Mutations in a minibinder against dimethyladenosine transferase

The target is dimethyladenosine transferase from Actinomycetota, possibly one domain of the full protein.

Target sequence: MNSPIRAEIFDTGNPKIKSARIVIDASAERIFSLLTNPQRHMDFDGSKTIQGNFSGPAKLELGSKFGMQMKLGIKYRILNTVVEFEENRRIAWRHLGRWRWRYELRPITPNQTEVTETFDGTTSISQLWLNMRKAYPWTQIAVAKTLVRLKELAESN

Starting binder sequence, the first parent sequence: MSPEERAYERRRHRFLQFFLEELSPASGISPEALEALRELVSSAPGEDLDPTFDILLSFSRDLSDDEIERILDRATEKMNAELERQQ

In silico complex, binder last:
Amino acid sequence: MNSPIRAEIFDTGNPKIKSARIVIDASAERIFSLLTNPQRHMDFDGSKTIQGNFSGPAKLELGSKFGMQMKLGIKYRILNTVVEFEENRRIAWRHLGRWRWRYELRPITPNQTEVTETFDGTTSISQLWLNMRKAYPWTQIAVAKTLVRLKELAESN
Amino acid sequence: MSPEERAYERRRHRFLQFFLEELSPASGISPEALEALRELVSSAPGEDLDPTFDILLSFSRDLSDDEIERILDRATEKMNAELERQQ
């Protein structure tokens, strides 16, 4: 009975596309407000790759650029661009590697939303690199973890 | 480490090394940044998804997609040639 909250992993039919979905007891508007606020991304990032020093607008829209400034002997920045956007329904971004992270929201009721997160590698500038670093099995797990954290965040008051 | 894991690590290292070598003259990377990037390429990846390629790629922001693709092609060619000589 007391099973941990888990996202549903499902087969997309394409090995370069890894998805999971979860039902969140929150409105699509509330969930989307978290997705479009890049400073909140650290709060639900299941990959643990976000390390602070953030830049970008307070609210994302199509074409918005946002990123993290990091230091490794020198300063550098990984910059994302929002390339898919439908208010309260879909947002996706990519950096120069061109693979996409996508969120899709399907309202079930006014206060309950099905959220799907997808890693889309079909647009990658280098399949060699994605395969070499074993990105596809890793992202399958990462999207599921992110959705659980997003649910916890969106449902907290 | 298994022989398969060592082979992957060798391919990873050579690919990243050649990518950095091809990228550096095209992108205006400072000598200080280049040395830091060489050290990064030499480091073993951790448990998390390896960000090294993404970091190198971030230094190509002023290059066209065609230029980046040619750089990647040349790096791959050099990696493959090196691995064939070691057979």
């Amino acid at each position: 009975m007391n099973s941990p909250i888990r996202a549903e992993i499902f087969d997309t039919g394409n090995p370069k596309i890894k998805s999971a979905r979860i039902v969140i007891d929150a409105s699509a508007e509330r969930i989307f407000s978290l997705l479009t606020n890049p400073q909140r991304h650290m709060d639900f990032d299941g990959s643990k790759t976000i390390q602070g020093n953030f830049s970008g607008p307070a609210k994302l829209e199509l074409g918005s650029k946002f990123g993290m400034q990091m230091k490794l002997g020198i300063k550098y920045r990984i910059l994302n661009t929002v390339v898919e956007f439908e208010e309260n329904r879909r947002i996706a971004w990519r950096h120069l590697g061109r693979w996409r992270w996508r969120y899709e929201l399907r309202p079930i009721t006014p206060n309950q939303t099905e959220v799907t997160e997808t890693f889309d590698g079909t647009t990658s500038i280098s399949q060699l690199w994605l395969n070499m670093r074993k990105a596809y099995p890793w992202t399958q797990i990462a999207v599921a973890k992110t959705l659980v954290r997003l649910k916890e965040l969106a449902e907290s008051n | 480490m298994s022989p398969e894991e060592r082979a992957y690590e060798r391919r990873r290292h050579r690919f990243l090394q050649f990518f950095l070598e091809e990228l550096s003259p095209a992108s205006g990377i400072s000598p200080e940044a280049l040395e830091a990037l060489r050290e990064l390429v030499s480091s073993a990846p951790g448990e998390d998804l390896d960000p090294t390629f993404d970091i190198l790629l971030s230094f190509s922001r002023d290059l066209s997609d065609d230029e980046i693709e040619r750089i990647l092609d040349r790096a791959t060619e050099k990696m493959n040639a090196e691995l064939e000589r070691q057979q």

Every structure and every outcome below is computed, none is measured, so "ahead" and "behind" describe predictions of binding and not observed binding.

The first step makes Glu32Ala/Phe53Met. In the parent sequence, Glu32 on the binder's helix 2 only grazes the target's Ile74, while Phe53 on helix 3 lies against the target's Trp99, Ile125, Ser126 and Trp129. The double mutant comes out behind in the prediction, and the parent sequence stays. Met53 keeps Trp129 and adds Arg133, but loses the other three residues, and Ala32 has no lasting contact. The binder also shifts: Tyr8 and Arg12 gain hydrogen bonds to the target's backbone, while Leu49 loses Arg133, Ala135 and Trp138. A likely reason is that methionine does not replace the aromatic ring beside two tryptophans, though the two mutations are not separated.

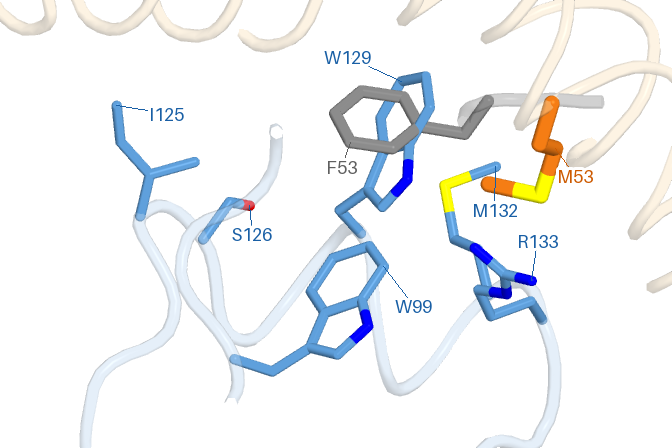
Phe53Met, with the old side chain in gray, the new one in orange and target residues including Trp99, Trp129 and Arg133 in blue. Throughout, dashed lines are the polar contacts of just the one model drawn; a bond that most other predictions lack is treated as absent in the text.

The second step makes Phe53Gln/Asp65Tyr. Phe53 has the contacts just described, and Asp65, on the binder's helix 4, forms a salt bridge with the target's Arg98. This variant comes out far behind in the prediction, so the parent sequence is kept. The model finds no pose it can trust, so there are no new contacts to read. Both changes look costly on paper, since one puts a polar side chain among aromatic residues and the other removes a negative charge facing an arginine.

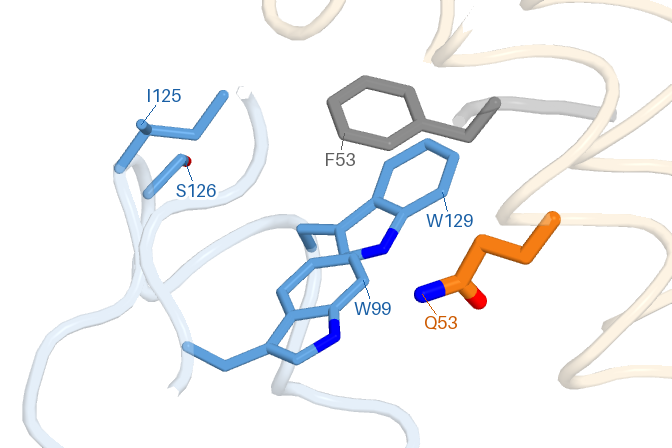
Phe53Gln beside the target's Trp99, Ile125, Ser126 and Trp129.

Next come four mutations at once, Phe15Leu/Leu16Gln/Leu49Tyr/Phe59Leu. On helix 1, Phe15 covers the target's Leu128, Trp129 and Met132, and Leu16 also rests on Trp129. On helix 3, Leu49 touches Arg133, Ala135 and Trp138, and Phe59 touches Ile74 and Tyr76. Far behind is where this one comes out in the prediction, again without a reliable pose, and the parent sequence is unchanged. Two aromatic rings are lost and a polar group is placed at Trp129, which probably weakens the greasy contact, but no single mutation can be blamed.

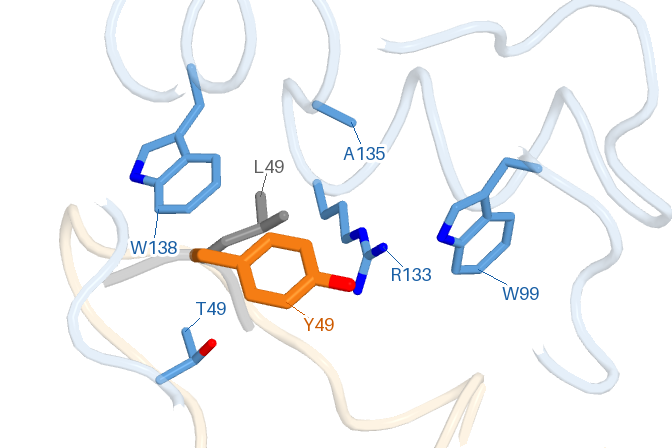
Leu49Tyr, with the variant laid onto the parent's pose, near the target's Trp99, Arg133, Ala135 and Trp138.

The fourth step, Leu49Val/Phe53Leu, trims two helix 3 side chains. Leu49 sits against the target's Arg133, Ala135 and Trp138, and Phe53 against Trp99, Ile125, Ser126 and Trp129. The prediction puts the pair far behind, and the parent sequence remains. No dependable pose emerges. Both replacements are still hydrophobic but smaller, which suggests that bulk matters here as well as greasiness.

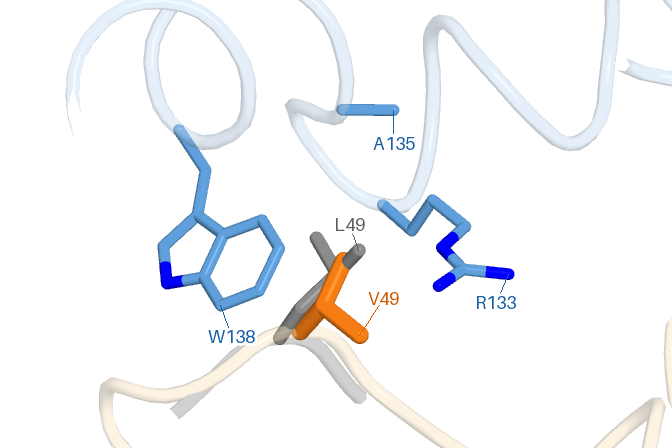
Leu49Val near the target's Arg133, Ala135 and Trp138.

Step five makes Asp50His/Thr52Ile, both on helix 3. Asp50 lies on the target's Trp129, and its backbone hydrogen-bonds to Arg133. Thr52 has no steady contact with the target. This variant comes out ahead in the prediction and becomes the new parent sequence. His50 now hydrogen-bonds to Arg133, both to its backbone and to its side chain, and rests on Arg133 and Trp138. Ile52 still touches nothing steadily. The binder shifts, so that Tyr8 and Arg12 hydrogen-bond to the backbone of Asn131 and Met132, and Glu9 forms a salt bridge with Lys134, while Leu49 gives up Arg133 and Ala135. The added polar contacts may explain the gain, but they arrive together with the shift.

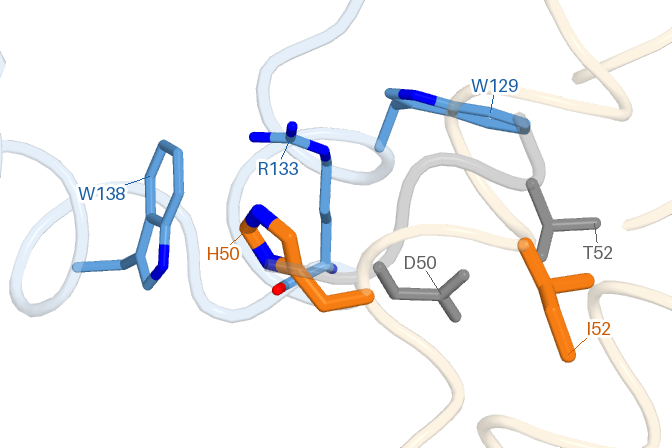
Asp50His/Thr52Ile near the target's Trp129, Arg133 and Trp138.

The sixth step turns to helix 1 with Arg12Asn/Leu16Arg. In the new parent sequence, Arg12 hydrogen-bonds to the backbone of the target's Met132 and lies along Met132 and Lys134, even though Lys134 carries the same charge. Leu16 just reaches Trp129. The variant comes out far behind in the prediction, with no trustworthy pose, and is dropped. One plausible cause is size: asparagine is much shorter than arginine and may not reach the same partners.

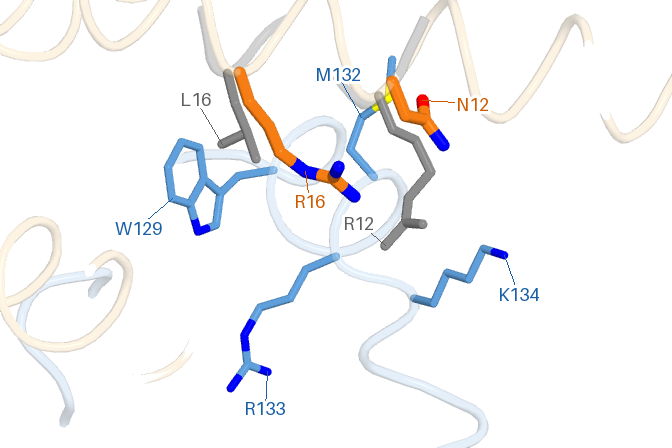
Arg12Asn/Leu16Arg, with the variant laid onto the parent's pose, near the target's Trp129, Met132, Arg133 and Lys134.

Step seven makes Ser58Pro/Phe59Glu, neighbors on helix 3. Ser58 touches the target's Tyr76, and Phe59 covers Ile74. The result comes out far behind in the prediction, and the parent sequence stands. The pose is not reliable. Proline usually disrupts a helix, and glutamate would set a charge against a greasy isoleucine, so either mutation could be responsible.

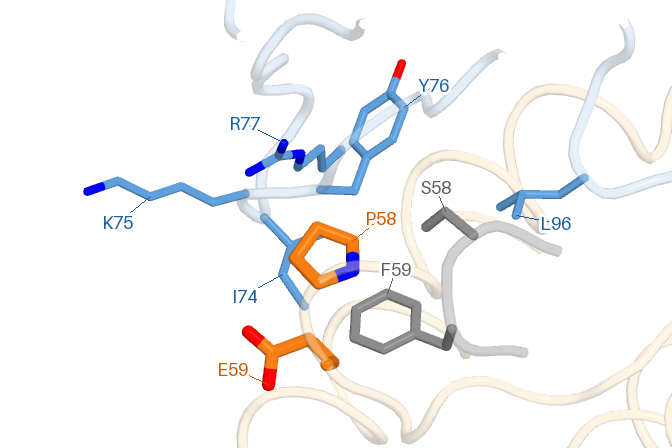
Ser58Pro/Phe59Glu, with the variant laid onto the parent's pose, near the target's Ile74, Tyr76, Arg77 and Leu96.

The eighth step combines Arg12Gln/Asp54Asn/Phe59Asp/Ile68Val. Arg12 and Phe59 have the contacts already given. Asp54 on helix 3 forms a salt bridge with the target's Arg133, and Ile68 on helix 4 sits on Ile125. In the prediction this comes out far behind, and nothing is carried forward. Again the model offers no firm pose. Asp54Asn removes a charge that pairs with an arginine, and Phe59Asp puts a charge where a ring had covered isoleucine; both probably hurt, in unknown shares.

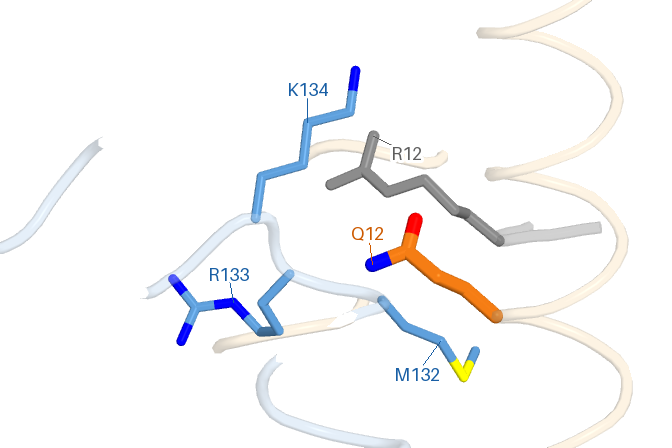
Arg12Gln near the target's Met132, Arg133 and Lys134.

Step nine is Arg12Asp/Ile55Leu. Arg12 is as before, and Ile55 on helix 3 rests on the target's Leu72 and Tyr76. Here too the variant comes out far behind in the prediction, and the parent sequence holds. A negative charge near Lys134 might have seemed attractive, and leucine is a mild change from isoleucine. With no confident placement of the binder, the contacts do not explain the result.

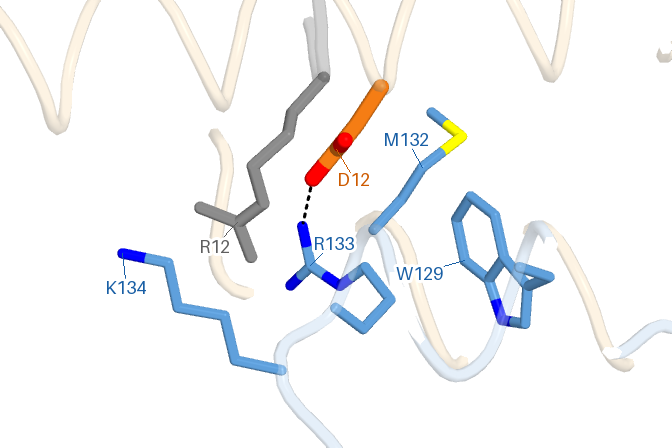
Arg12Asp near the target's Trp129, Met132, Arg133 and Lys134.

The tenth step shortens two helix 4 side chains, Ile68Gly/Leu72Val. Ile68 covers the target's Ile125, and Leu72 covers Trp129. The variant comes out far behind in the prediction and is set aside. This time there are contacts to inspect: Gly68 scarcely meets Ile125, and Val72 moves from Trp129 to Ile125. Ile55 gains Ile74, but Leu37 loses it, and Asp65 loses Ile125. Less side chain probably means less buried surface along this helix.

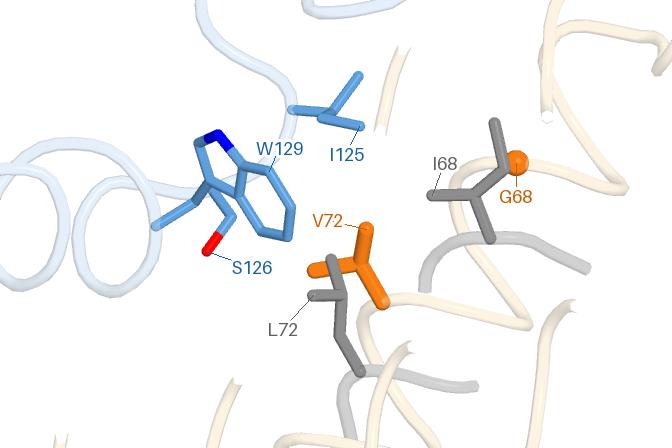
Ile68Gly/Leu72Val near the target's Ile125, Ser126 and Trp129.

Step eleven changes the same two positions, now as Ile68Glu/Leu72Trp, with the old contacts to Ile125 and Trp129 at stake. It comes out far behind in the prediction, so the parent sequence is kept. Yet Glu68 forms a salt bridge with the target's Arg98, and Trp72 spreads over Ile125, Ser126 and Trp129. Asp65 loses Ile125 and Met79 loses Met132, but these small losses hardly account for so large a drop. The contacts leave it unexplained.

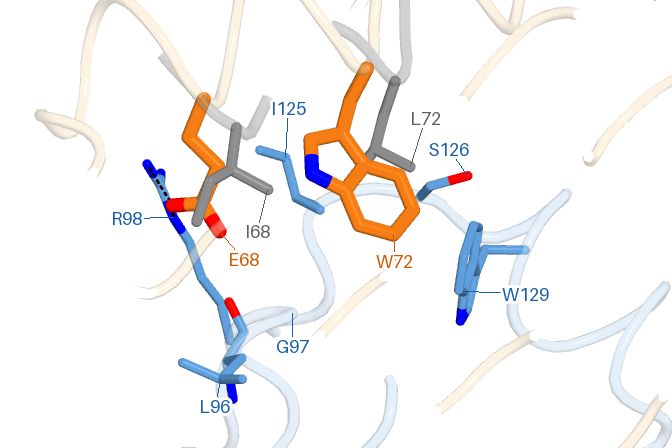
Ile68Glu/Leu72Trp, with the old binder laid onto the new pose, near the target's Arg98, Ile125, Ser126 and Trp129.

The twelfth step makes His50Met/Ser58Asp on helix 3. His50 hydrogen-bonds to the target's Arg133 and touches Trp138, and Ser58 lies on Tyr76. This pair comes out ahead in the prediction and is the new parent sequence. Met50 gives up the hydrogen bonds but still lies on Arg133 and Trp138. Asp58 touches Tyr76 and Arg77 and hydrogen-bonds to the backbone of Arg77. Nearby, Asp54 gains Ile78 and Leu57 gains Leu96. A negative side chain beside Arg77 is a reasonable source of the gain, though Met50 cannot be ruled out.

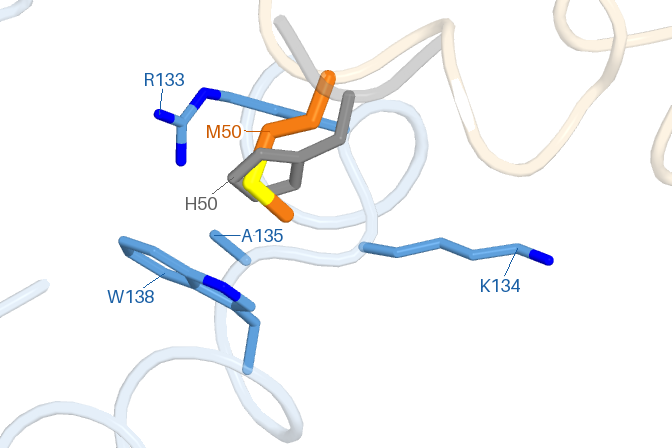
His50Met near the target's Arg133, Lys134, Ala135 and Trp138.

Step thirteen makes Tyr8Arg/Arg12Met on helix 1 and Ile68Gln/Leu72Met on helix 4. Tyr8 hydrogen-bonds to the backbone of the target's Asn131 and touches Met132 and Lys134, and Arg12 has its familiar contacts with the last two. Ile68 sits on Ile125, and Leu72 on Trp129. The four together come out ahead in the prediction and form the next parent sequence. Arg8 now hydrogen-bonds to the backbone of Met132, despite its like charge near Lys134. Met12 lies among Trp129, Met132 and Arg133, Gln68 hydrogen-bonds to Arg98, and Met72 covers Ile125 and Ser126. The salt bridge from Glu9 to Lys134 is lost. A greasy methionine suits Trp129 and Met132, which may help, but the four contributions are not separated.

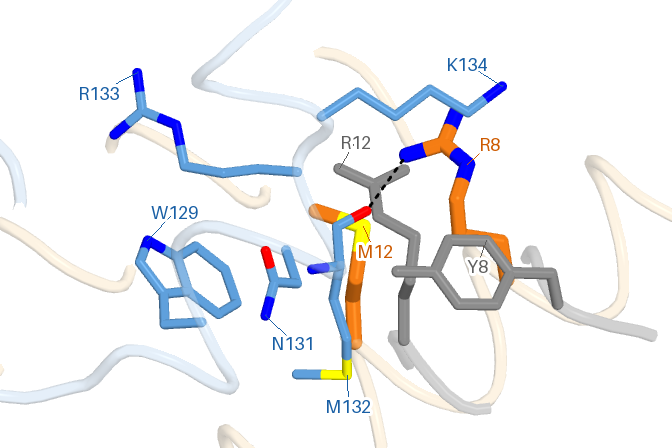
Tyr8Arg/Arg12Met near the target's Trp129, Asn131, Met132, Arg133 and Lys134.

The fourteenth step makes Arg8Asp/Phe15Ile/Leu37Asp/Arg61Tyr. Arg8 and Phe15 hold their helix 1 contacts, Leu37 on helix 2 rests on the target's Ile74, and Arg61 on helix 3 sits near the like charge of Arg77. The variant comes out far behind in the prediction, with no pose to rely on, and the parent sequence stays. Aspartate at 37 would face isoleucine with a charge, a probable cost among four unseparated changes.

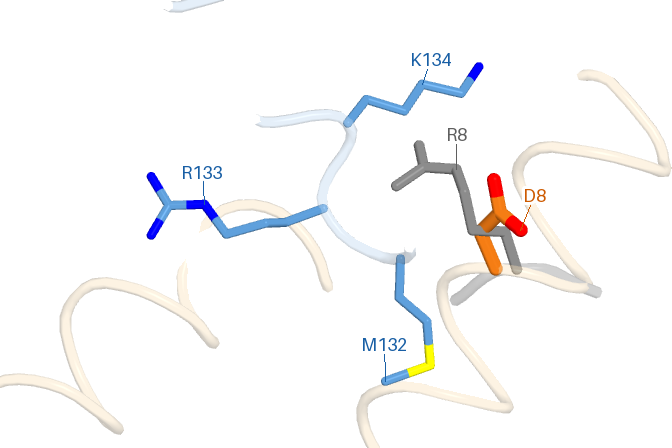
Arg8Asp, with the variant laid onto the parent's pose, near the target's Met132, Arg133 and Lys134.

Step fifteen is Met12Tyr/Ile55Pro. Met12 touches the target's Trp129, Met132 and Arg133, and Ile55 touches Leu72 and Tyr76. The prediction has it come out far behind, so it is not adopted. No settled pose appears. Proline within helix 3 is a likely culprit, which leaves tyrosine at 12 untested on its own.

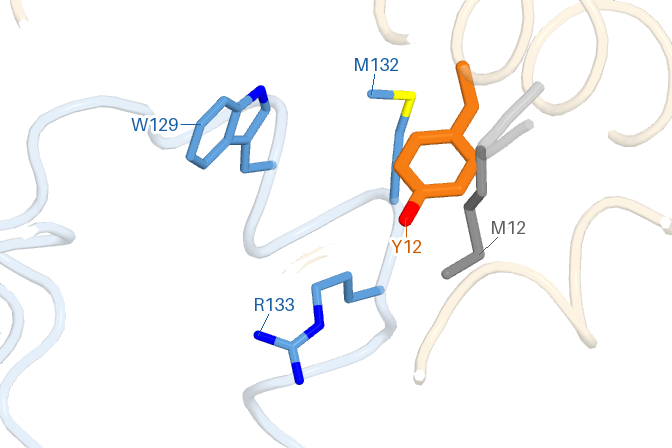
Met12Tyr near the target's Trp129, Met132 and Arg133.

Step sixteen makes Asp48Asn/Asp65Glu. Asp48 on helix 3 lies on the target's Leu72. Asp65 forms a salt bridge with Arg98, and its backbone hydrogen-bonds to the same residue. The variant comes out level in the prediction, and the parent sequence is retained. Asn48 keeps Leu72. Glu65 keeps the backbone hydrogen bond and touches Arg98, but its salt bridge now goes to Arg94. The negative charge survives at 65, which fits the lack of change.

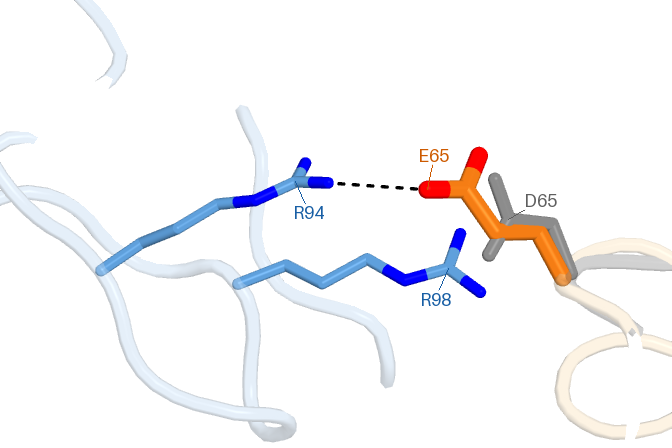
Asp65Glu near the target's Arg94 and Arg98.

Step seventeen makes Met50Asp/Leu57Tyr/Asp58Thr/Glu69Leu. Met50 lies on the target's Arg133, Leu57 on Leu96, and Asp58 on Tyr76 and Arg77 with its hydrogen bond to the backbone of Arg77. Glu69 on helix 4 forms a salt bridge with Arg98. The variant comes out far behind in the prediction, and the parent sequence is kept. Asp50 does gain a salt bridge with Arg133, and Tyr57 adds Ile125. But Thr58 loses Tyr76 and Arg77, and Leu69 trades Arg98 for Ile125. Losing negative charge near two arginines probably outweighs the new contacts.

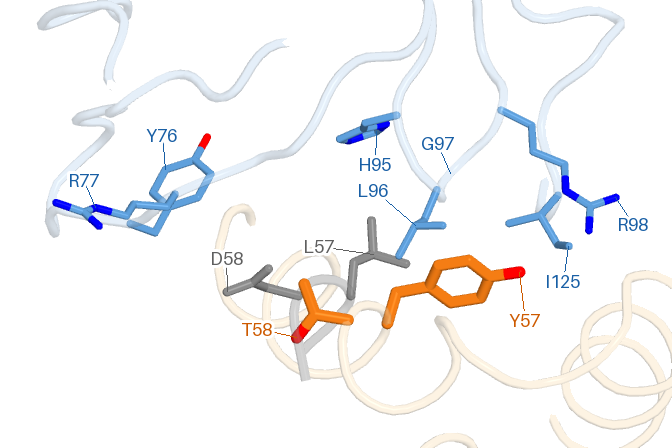
Leu57Tyr/Asp58Thr near the target's Tyr76, Arg77, Leu96, Arg98 and Ile125.

The best design overall is therefore the parent sequence formed at step thirteen. It comes out far ahead of the starting binder in the prediction and differs from it by Tyr8Arg, Arg12Met, Asp50Met, Thr52Ile, Ser58Asp, Ile68Gln and Leu72Met.

Best binder sequence: MSPEERARERRMHRFLQFFLEELSPASGISPEALEALRELVSSAPGEDLMPIFDILLDFSRDLSDDEQERIMDRATEKMNAELERQQ

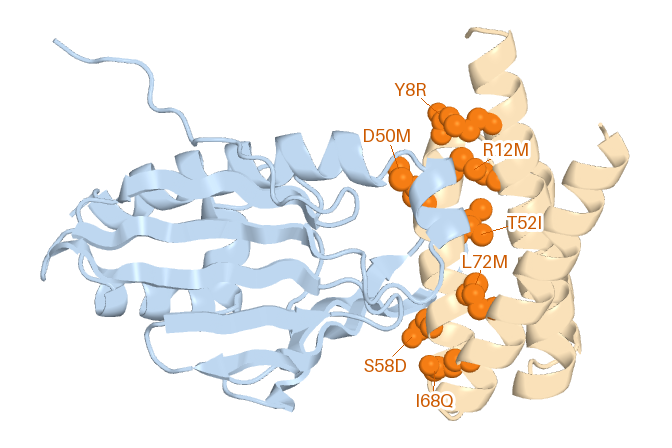
The whole final complex, with the target in pale blue, the binder in pale orange and the side chains that differ from the start as orange spheres.

What do the predictions favor against this target? Around Trp99, Trp129 and Met132 they favor greasy bulk: phenylalanine at binder positions 15 and 53, leucine at 16 and methionine at 12. Every replacement tried at 15, 16 and 53 falls behind, always in company with other mutations. Phenylalanine at 59, over Ile74, follows the same pattern, and leucine at 37 and isoleucine at 55 also look worth keeping. Near the arginines, the predictions favor acidic side chains: aspartate at 58 by Arg77, aspartate or glutamate at 65 and glutamate at 69 by Arg98, and aspartate at 54, which reaches His95 in the best design. Charge alone is not enough, since glutamate at 68 and aspartate at 50 gain salt bridges in variants that fall far behind. At 50, methionine is in the best design, and at 68 and 72 glutamine and methionine are, though only as part of a group. The things to avoid are proline within helix 3, charges facing Ile74, and small or polar substitutes for the large side chains over the tryptophans. Because nearly every step mixes mutations, these are sound first guesses for a new design, best checked one mutation at a time.